The target is the phosphohistidine phosphatase SixA from Oleiharenicola lentus.

Target sequence: MRRMTIYLIRHAHAVEGDDDARRPLSDKGRRQIRAMAKFLRRSGRLKTREFWHSPLERAKNTAALLAGDMELDAKLSEVAGVEPYANPATMAAKLKSIRRSVAVVGHEPHLSALATLLILGRAEHPVLVLKKGAVAALERKDGRWALRWQVSPKEIA

Starting minibinder: MENMTAEELIKEIKETLEKVKKGEYKPGGLMLWLFTLAWSKSDENTEEGKKQKKLLEKYLREFDKYI

The predicted pose of the binder on its target:
């Protein structure tokens, strides 16, 4: 493979609630996803039909709504190792070995640590921070990773 | 920061979060790294570490409102 792109996505805004794992997306979160889906569909920047999401409802729902609003015929898979406090090395190893593009829907601080680990080989002192609903595209070429772009709902509103 | 215990890191997180709530500190990647480091130093095999992780989950939920 000469080059491959993966996408890191932070779940959209979610309502507060006692059961963190089951916190649903808010109306604001759904609007964030709708705006991002419209932009990404029109720009053609997100080119994958496979979404990996954390087991948390807000991540699952972000993946489902984004793919749906983009009208993607996408496979959605729940994966371990992308929760807020997951070790970034676990998902980094998976992403280094795959030969296809995927979108990973997760959380901070995990996503920033994962991106930094891929790009710099270390997780400490993050090189990027994702806002809620943001998408960051990381390109792998010859075993090296670089940030291609990042877009957030606020920037396209 | 690498030499700080989980307890010391959690105290730093709590104090910085109070500044964030007052608008006296702009949250960013450094705080995210503090959460990551404190979590890694909290030993889930001890009662103290389990309590530390629960506290970190609580603080991360509060911090999430600001980032």

Every structure and change in binding described here is computed, not measured.

## Variant 1: Three tyrosines

Problem: With the starting binder as the baseline, what does F35Y/L56Y/I67Y do?

Solution: It is expected to hurt badly. Position 35, in helix 2, stops packing against target Y85, and position 56, in helix 3, loses its backbone hydrogen bond to that residue. Terminal residue 67 leaves target R10 and V129 for K131. The baseline stays, as it does whenever a variant falls behind.

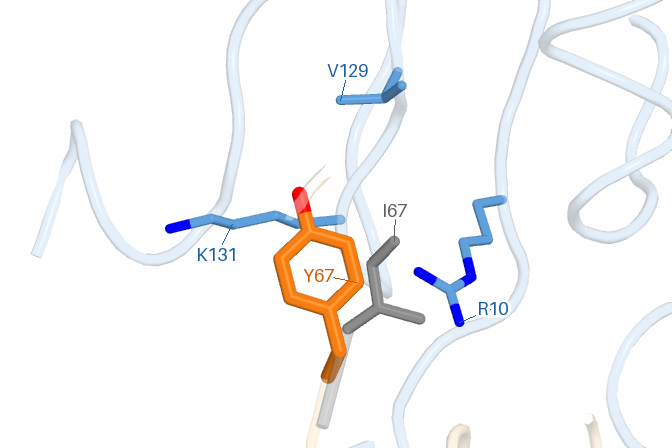
I67Y near target R10, V129 and K131, with the old side chain gray, the new one orange and the target residues blue. Here and below, any dashes link polar atoms that lie close in one sampled model; the discussion ignores those that don't recur across predictions.

## Variant 2: Histidine at 61

Problem: How does F35E/R61H/I67L fare?

Solution: It comes out far behind in the prediction. Binder R61, in helix 3, forms salt bridges with target E16 and D20; the shorter, mostly neutral histidine reaches only E16. L67 loses the bond to target R10, and a hydrogen bond from E35 to target Y85 apparently cannot compensate.

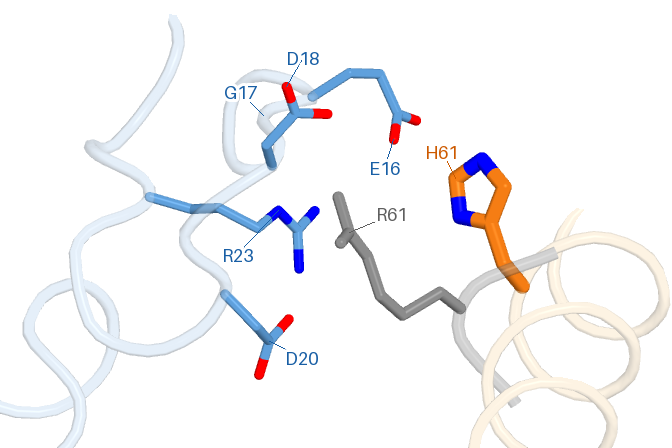
R61H with target E16, G17, D20 and R23.

## Variant 3: Positions 39 and 57

Problem: What about W39F/E57L, spanning helices 2 and 3?

Solution: This pair is expected to help and enters the baseline. Binder E57 only grazes target Y85, whereas L57 packs against it, as does F39 in tryptophan's place. Leucine plausibly suits the ring better than a carboxylate, but neighboring contacts also rearrange, and neither mutation is tested alone.

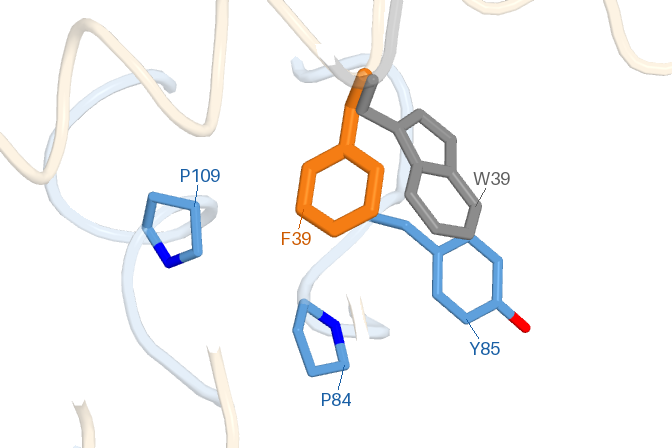
W39F beside target P84, Y85 and P109.

## Variant 4: Near the chain ends

Problem: Does E2L/K65L help or hurt?

Solution: It is expected to hurt. L2 removes a like charge near target E124, while L65, like the lysine before it, only brushes target E16. These marginal contacts do not explain the result.

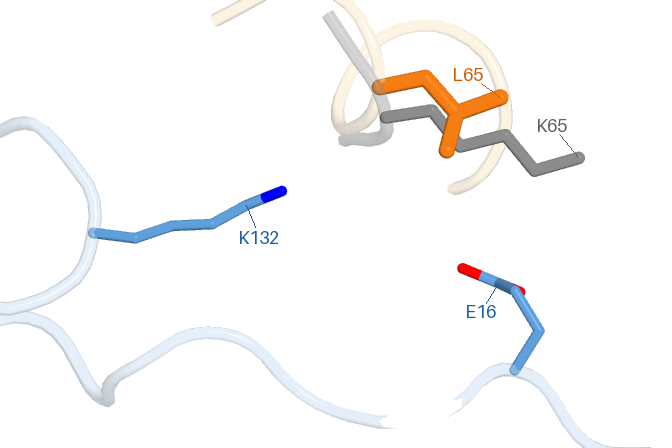
K65L with target E16 and K132.

## Variant 5: Redistributing bulk

Problem: What follows from T36W/F39V/K53I?

Solution: The prediction puts it far behind. W36, in helix 2, reaches target P88, A113 and A123, and positions 39 and 53 still touch target Y85. However, binder L60 loses target P84 and P109, suggesting that the reshaped surface displaces helix 3.

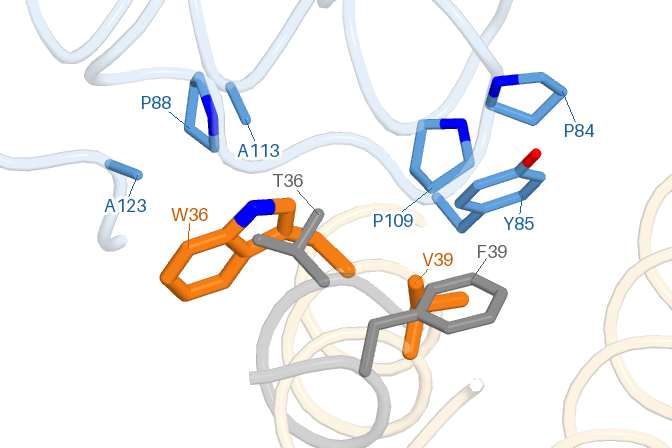
T36W/F39V among target Y85, P88, A113 and A123.

## Variant 6: Charges on helix 3

Problem: Where does L60I/R61E/D64N land?

Solution: Far behind in the prediction. E61 pairs with target R23 but sits near the negative D20. Neutral N64 gives up aspartate's salt bridges to target R10 and K132, and I60 loses target P84. Poorer charge matching is a likely contributor.

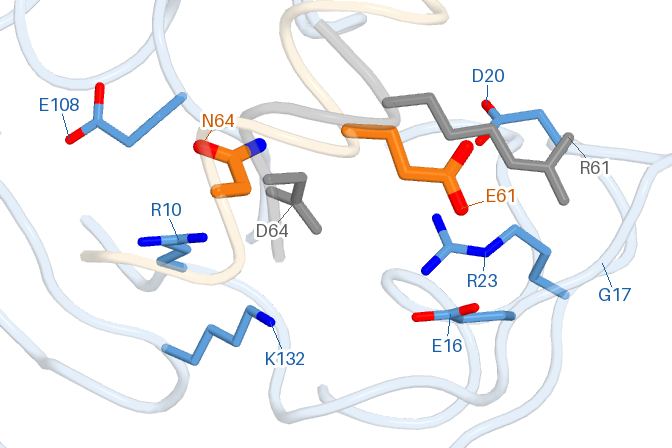
R61E/D64N with target R10, D20, R23 and K132.

## Variant 7: Charged and nonpolar swaps

Problem: What happens with L57E/R61I/I67K?

Solution: It is expected to hurt greatly, and the binder can no longer be placed reliably. The mutations replace side chains that met target Y85, E16, D20 and R10, but what their successors touch is unknown.

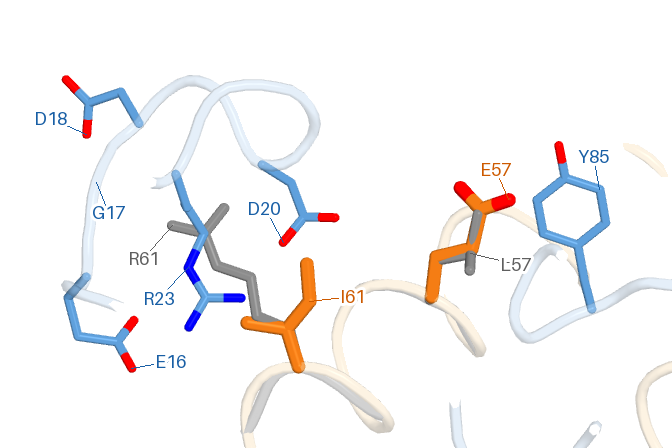
R61I/L57E laid onto the earlier design's pose, near target E16, D20 and Y85.

## Variant 8: Two valines

Problem: How does T36V/L60V compare with the baseline?

Solution: It comes out well behind in the prediction. V36 packs against target P109 and A113, which threonine only skims, but V60 keeps P109 while losing P84. Leucine's reach at 60 may matter more than the added packing.

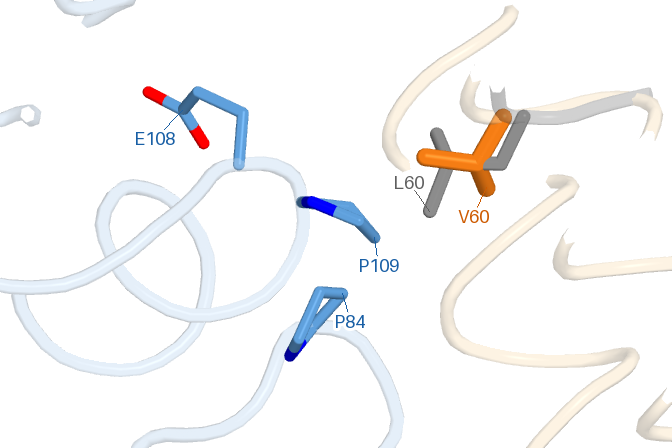
L60V beside target P84, E108 and P109.

## Variant 9: Along helix 2

Problem: What does F35L/T36M/F39W bring?

Solution: It comes out ahead in the prediction and becomes the baseline. M36 packs against target Y85, P109 and H110, plausibly filling space that threonine leaves open. L35 and the restored W39 meet target Y85, binder L56 and L60 gain packing there, and L56 recovers its backbone hydrogen bond. The credit belongs to the set.

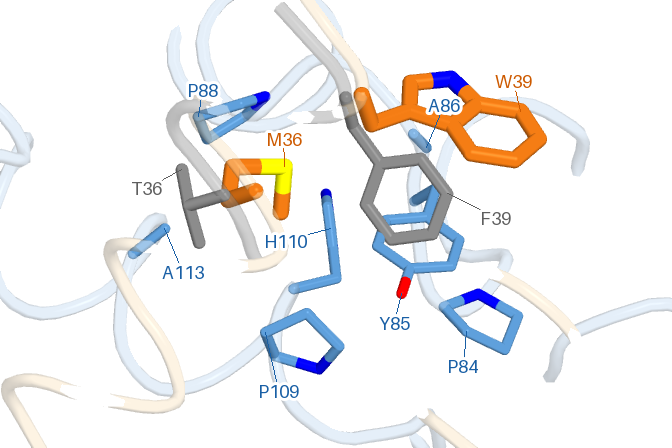
T36M/F39W among target Y85, P109, H110 and A113.

## Variant 10: Polar groups on helix 2

Problem: Is W33Y/M36N a gain or a loss?

Solution: The pair is expected to hurt. N36 hydrogen-bonds to the backbone of target P109 but lacks methionine's packing against Y85 and H110. Y33 keeps target E124 and P126 while losing A123. The new bond seems not to repay the lost packing.

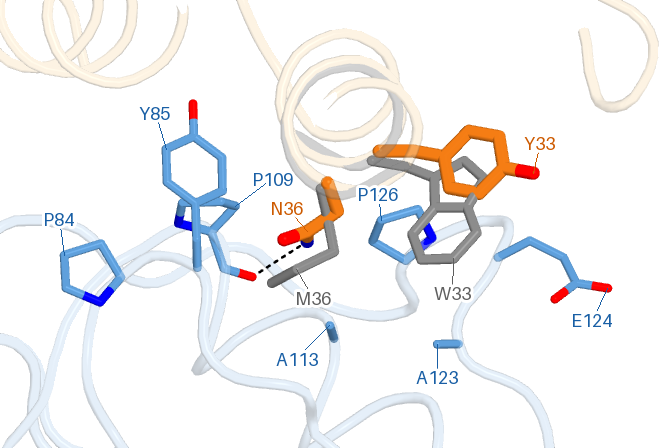
M36N/W33Y with target Y85, P109, A123 and P126.

## Variant 11: Nonpolar changes toward the C terminus

Problem: What should we expect of L60F/R61I/I67M?

Solution: It falls far behind in the prediction. F60 trades target P84 and Y85 for E108, and I61, unable to form salt bridges, makes no lasting contact. Position 67 remains peripheral. Lost packing and lost charge pairing could both contribute.

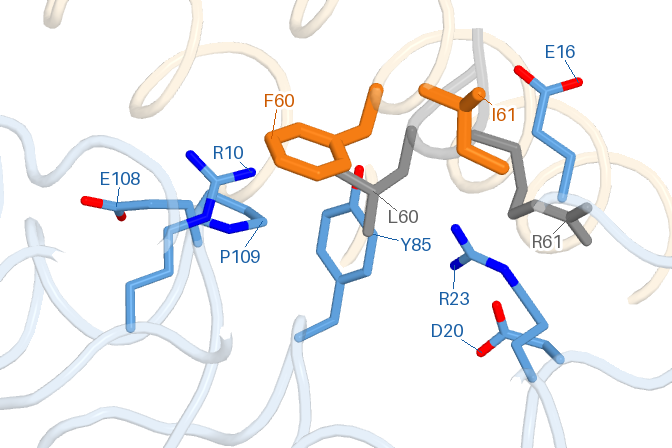
L60F/R61I near target E16, D20, Y85 and E108.

## Variant 12: A ring and shorter branches

Problem: How does L35F/L56V/I67V do?

Solution: It is expected to hurt considerably. F35 only skims target Y85, and V56 touches it without the backbone hydrogen bond. V67 stays loosely engaged, so the cost may lie in a poorer fit around that tyrosine.

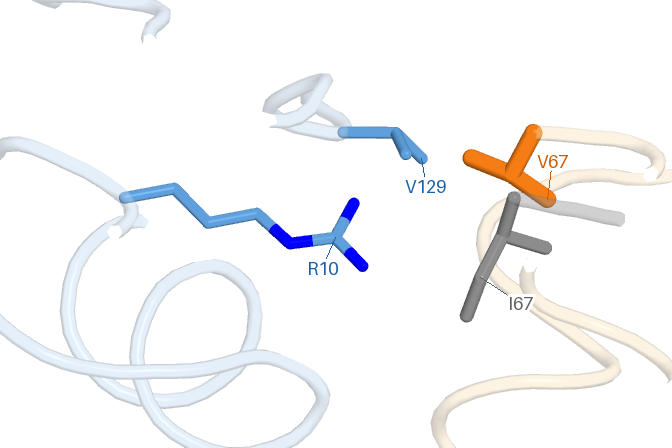
I67V with target R10 and V129.

## Variant 13: Positions 60, 64 and 67

Problem: What is the effect of L60A/D64H/I67V?

Solution: The variant trails badly in the prediction. Alanine seems too short to replace leucine against target P84, Y85 and P109, and binder L56 and L57 also lose Y85. H64 hydrogen-bonds to target R10 and K132 but forms no salt bridges, while V67 changes little.

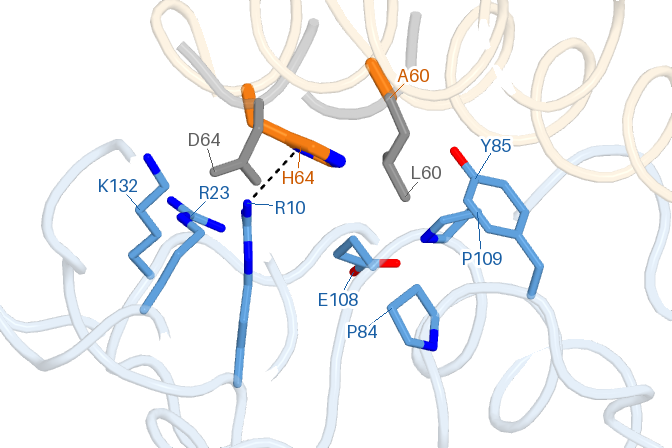
D64H/L60A among target R10, Y85, P109 and K132.

## Variant 14: Two glutamates

Problem: What does L56E/L60E do on helix 3?

Solution: It is expected to hurt severely. Both leucines pack against target Y85, whereas the glutamates hardly reach it. Carboxylates are costly to take out of water, which probably makes them poor partners for this tyrosine and proline surface.

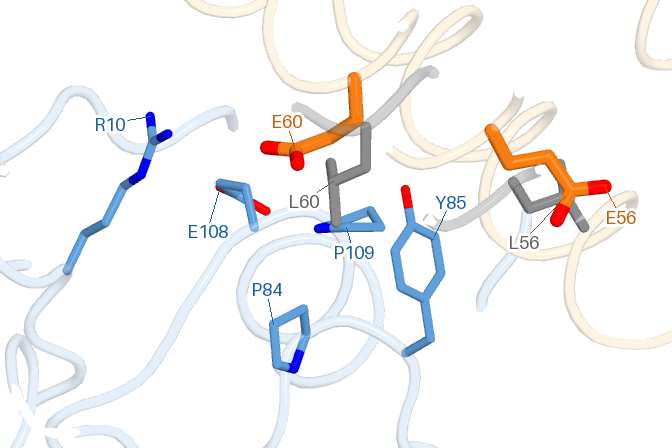
L60E/L56E beside target P84, Y85, E108 and P109.

## Variant 15: Positions 32, 56 and 65

Problem: Which way does L32M/L56F/K65E go?

Solution: It ends far behind in the prediction. M32 retains leucine's contacts with target E108, P109 and V129, and E65 loses only a glancing contact. F56, however, pulls away from target Y85, as do binder L35 and L57, suggesting that the ring disturbs this cluster.

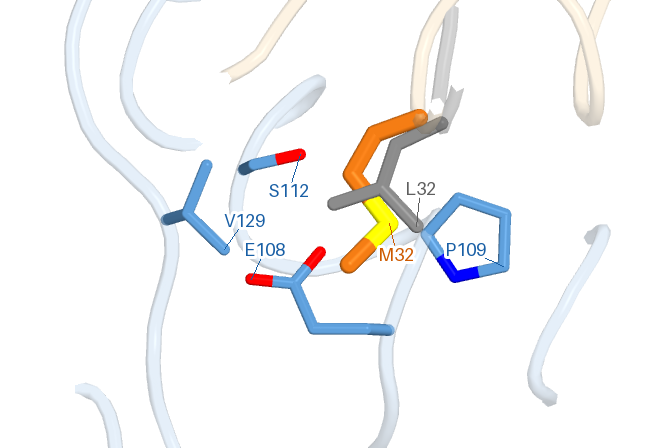
L32M with target E108, P109 and V129.

## Variant 16: Revisiting starting residues

Problem: What if L35F/M36T restores the original pair in helix 2?

Solution: The reversal is expected to hurt a great deal. F35 still meets target Y85, but T36 loses Y85 and H110 and only grazes P109. This supports L35 and M36 together, with the contacts pointing toward methionine's reach.

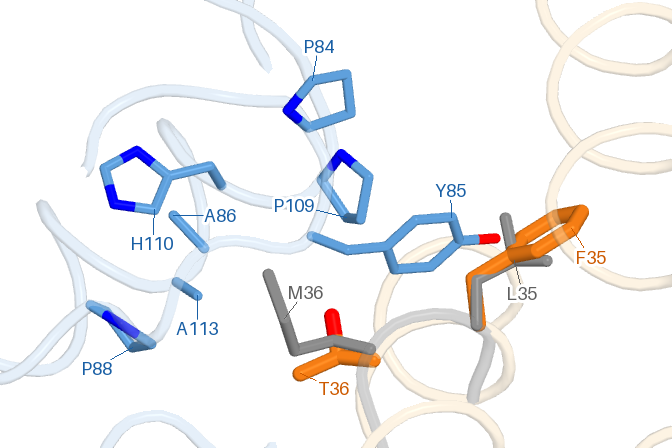
M36T/L35F near target Y85, P109 and H110.

## Variant 17: Positions 33, 61 and 65

Problem: How does W33F/R61I/K65Y turn out?

Solution: The prediction leaves it far behind. F33 keeps tryptophan's partners, and position 65 has little contact to lose. The likeliest cause is I61, which again gives up the salt bridges to target E16 and D20.

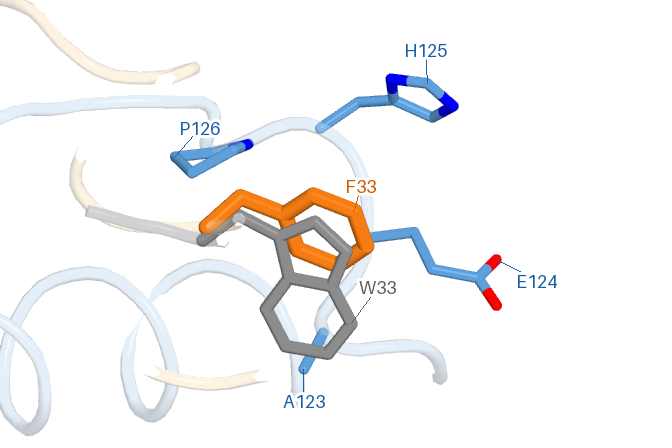
W33F beside target A123, E124 and P126.

## Variant 18: Helices 1 and 2

Problem: What comes of V20I/L30R/W33Y?

Solution: It is expected to help and becomes the baseline. Y33 packs against target A123, E124 and P126 as tryptophan does, and binder I67 gains target V129. Positions 20 and 30 make no lasting target contact before or after, so the contacts leave the gain largely unexplained.

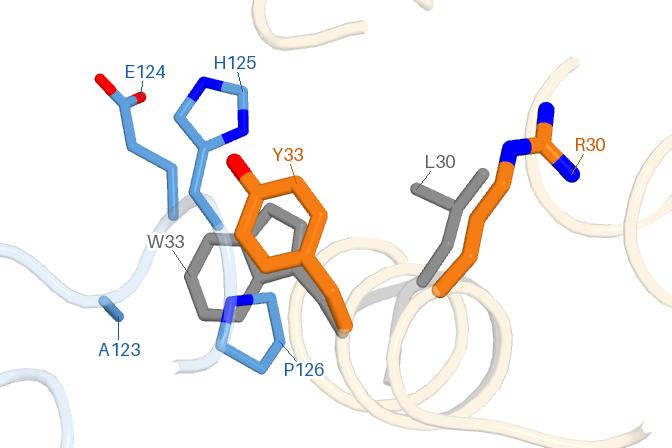
W33Y/L30R, with target A123, E124 and P126.

## Variant 19: Neighbors on helix 2

Problem: Where does L32E/Y33N leave the design?

Solution: Far behind in the prediction, with no dependable binding pose. Glutamate replaces a leucine lying against target E108, P109 and V129, and asparagine removes the ring beside target P126. Charge repulsion and lost packing are plausible causes.

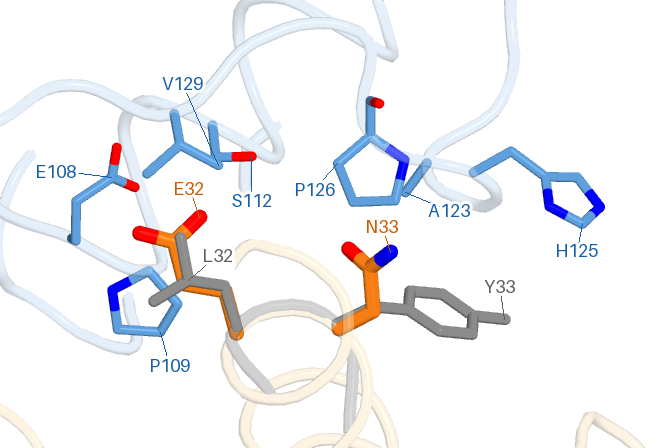
L32E/Y33N laid onto the earlier design's pose, near target E108, P109, P126 and V129.

## What the target favors

The best design is variant 18, which comes out far ahead of the start in the prediction and carries V20I/L30R/W33Y/F35L/T36M/E57L.

Final sequence: MENMTAEELIKEIKETLEKIKKGEYKPGGRMLYLLMLAWSKSDENTEEGKKQKKLLLKYLREFDKYI

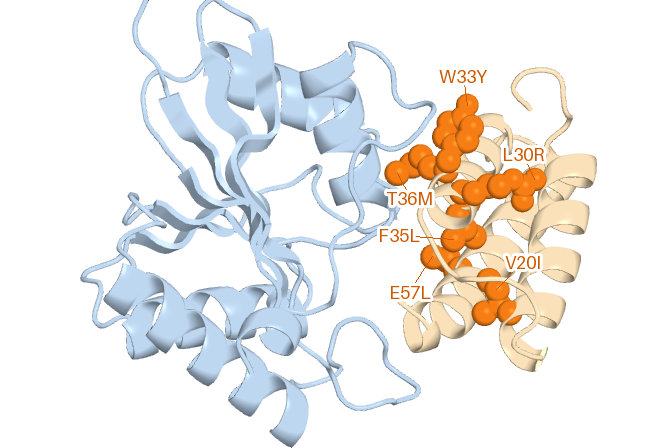
The final complex, with the target pale blue, the binder pale orange and side chains that differ from the start as orange spheres.

The predictions favor a nonpolar cluster around target Y85 and P109: leucines at binder positions 35, 56, 57 and 60, methionine at 36 and an aromatic ring at 39. Beside it, they favor keeping L32 against target E108, P109 and V129, an aromatic residue at 33 against target A123, E124 and P126, and I67 near target V129. The favored charges are binder R61 facing target E16 and D20, and binder D64 facing target R10 and K132.

Because the mutations come in groups, these individual preferences are inferences. Taken together, the predictions argue against neutralizing or reversing those charges, placing carboxylates at 32, 56 or 60, and exchanging the leucines at 56 and 60 for shorter or aromatic side chains.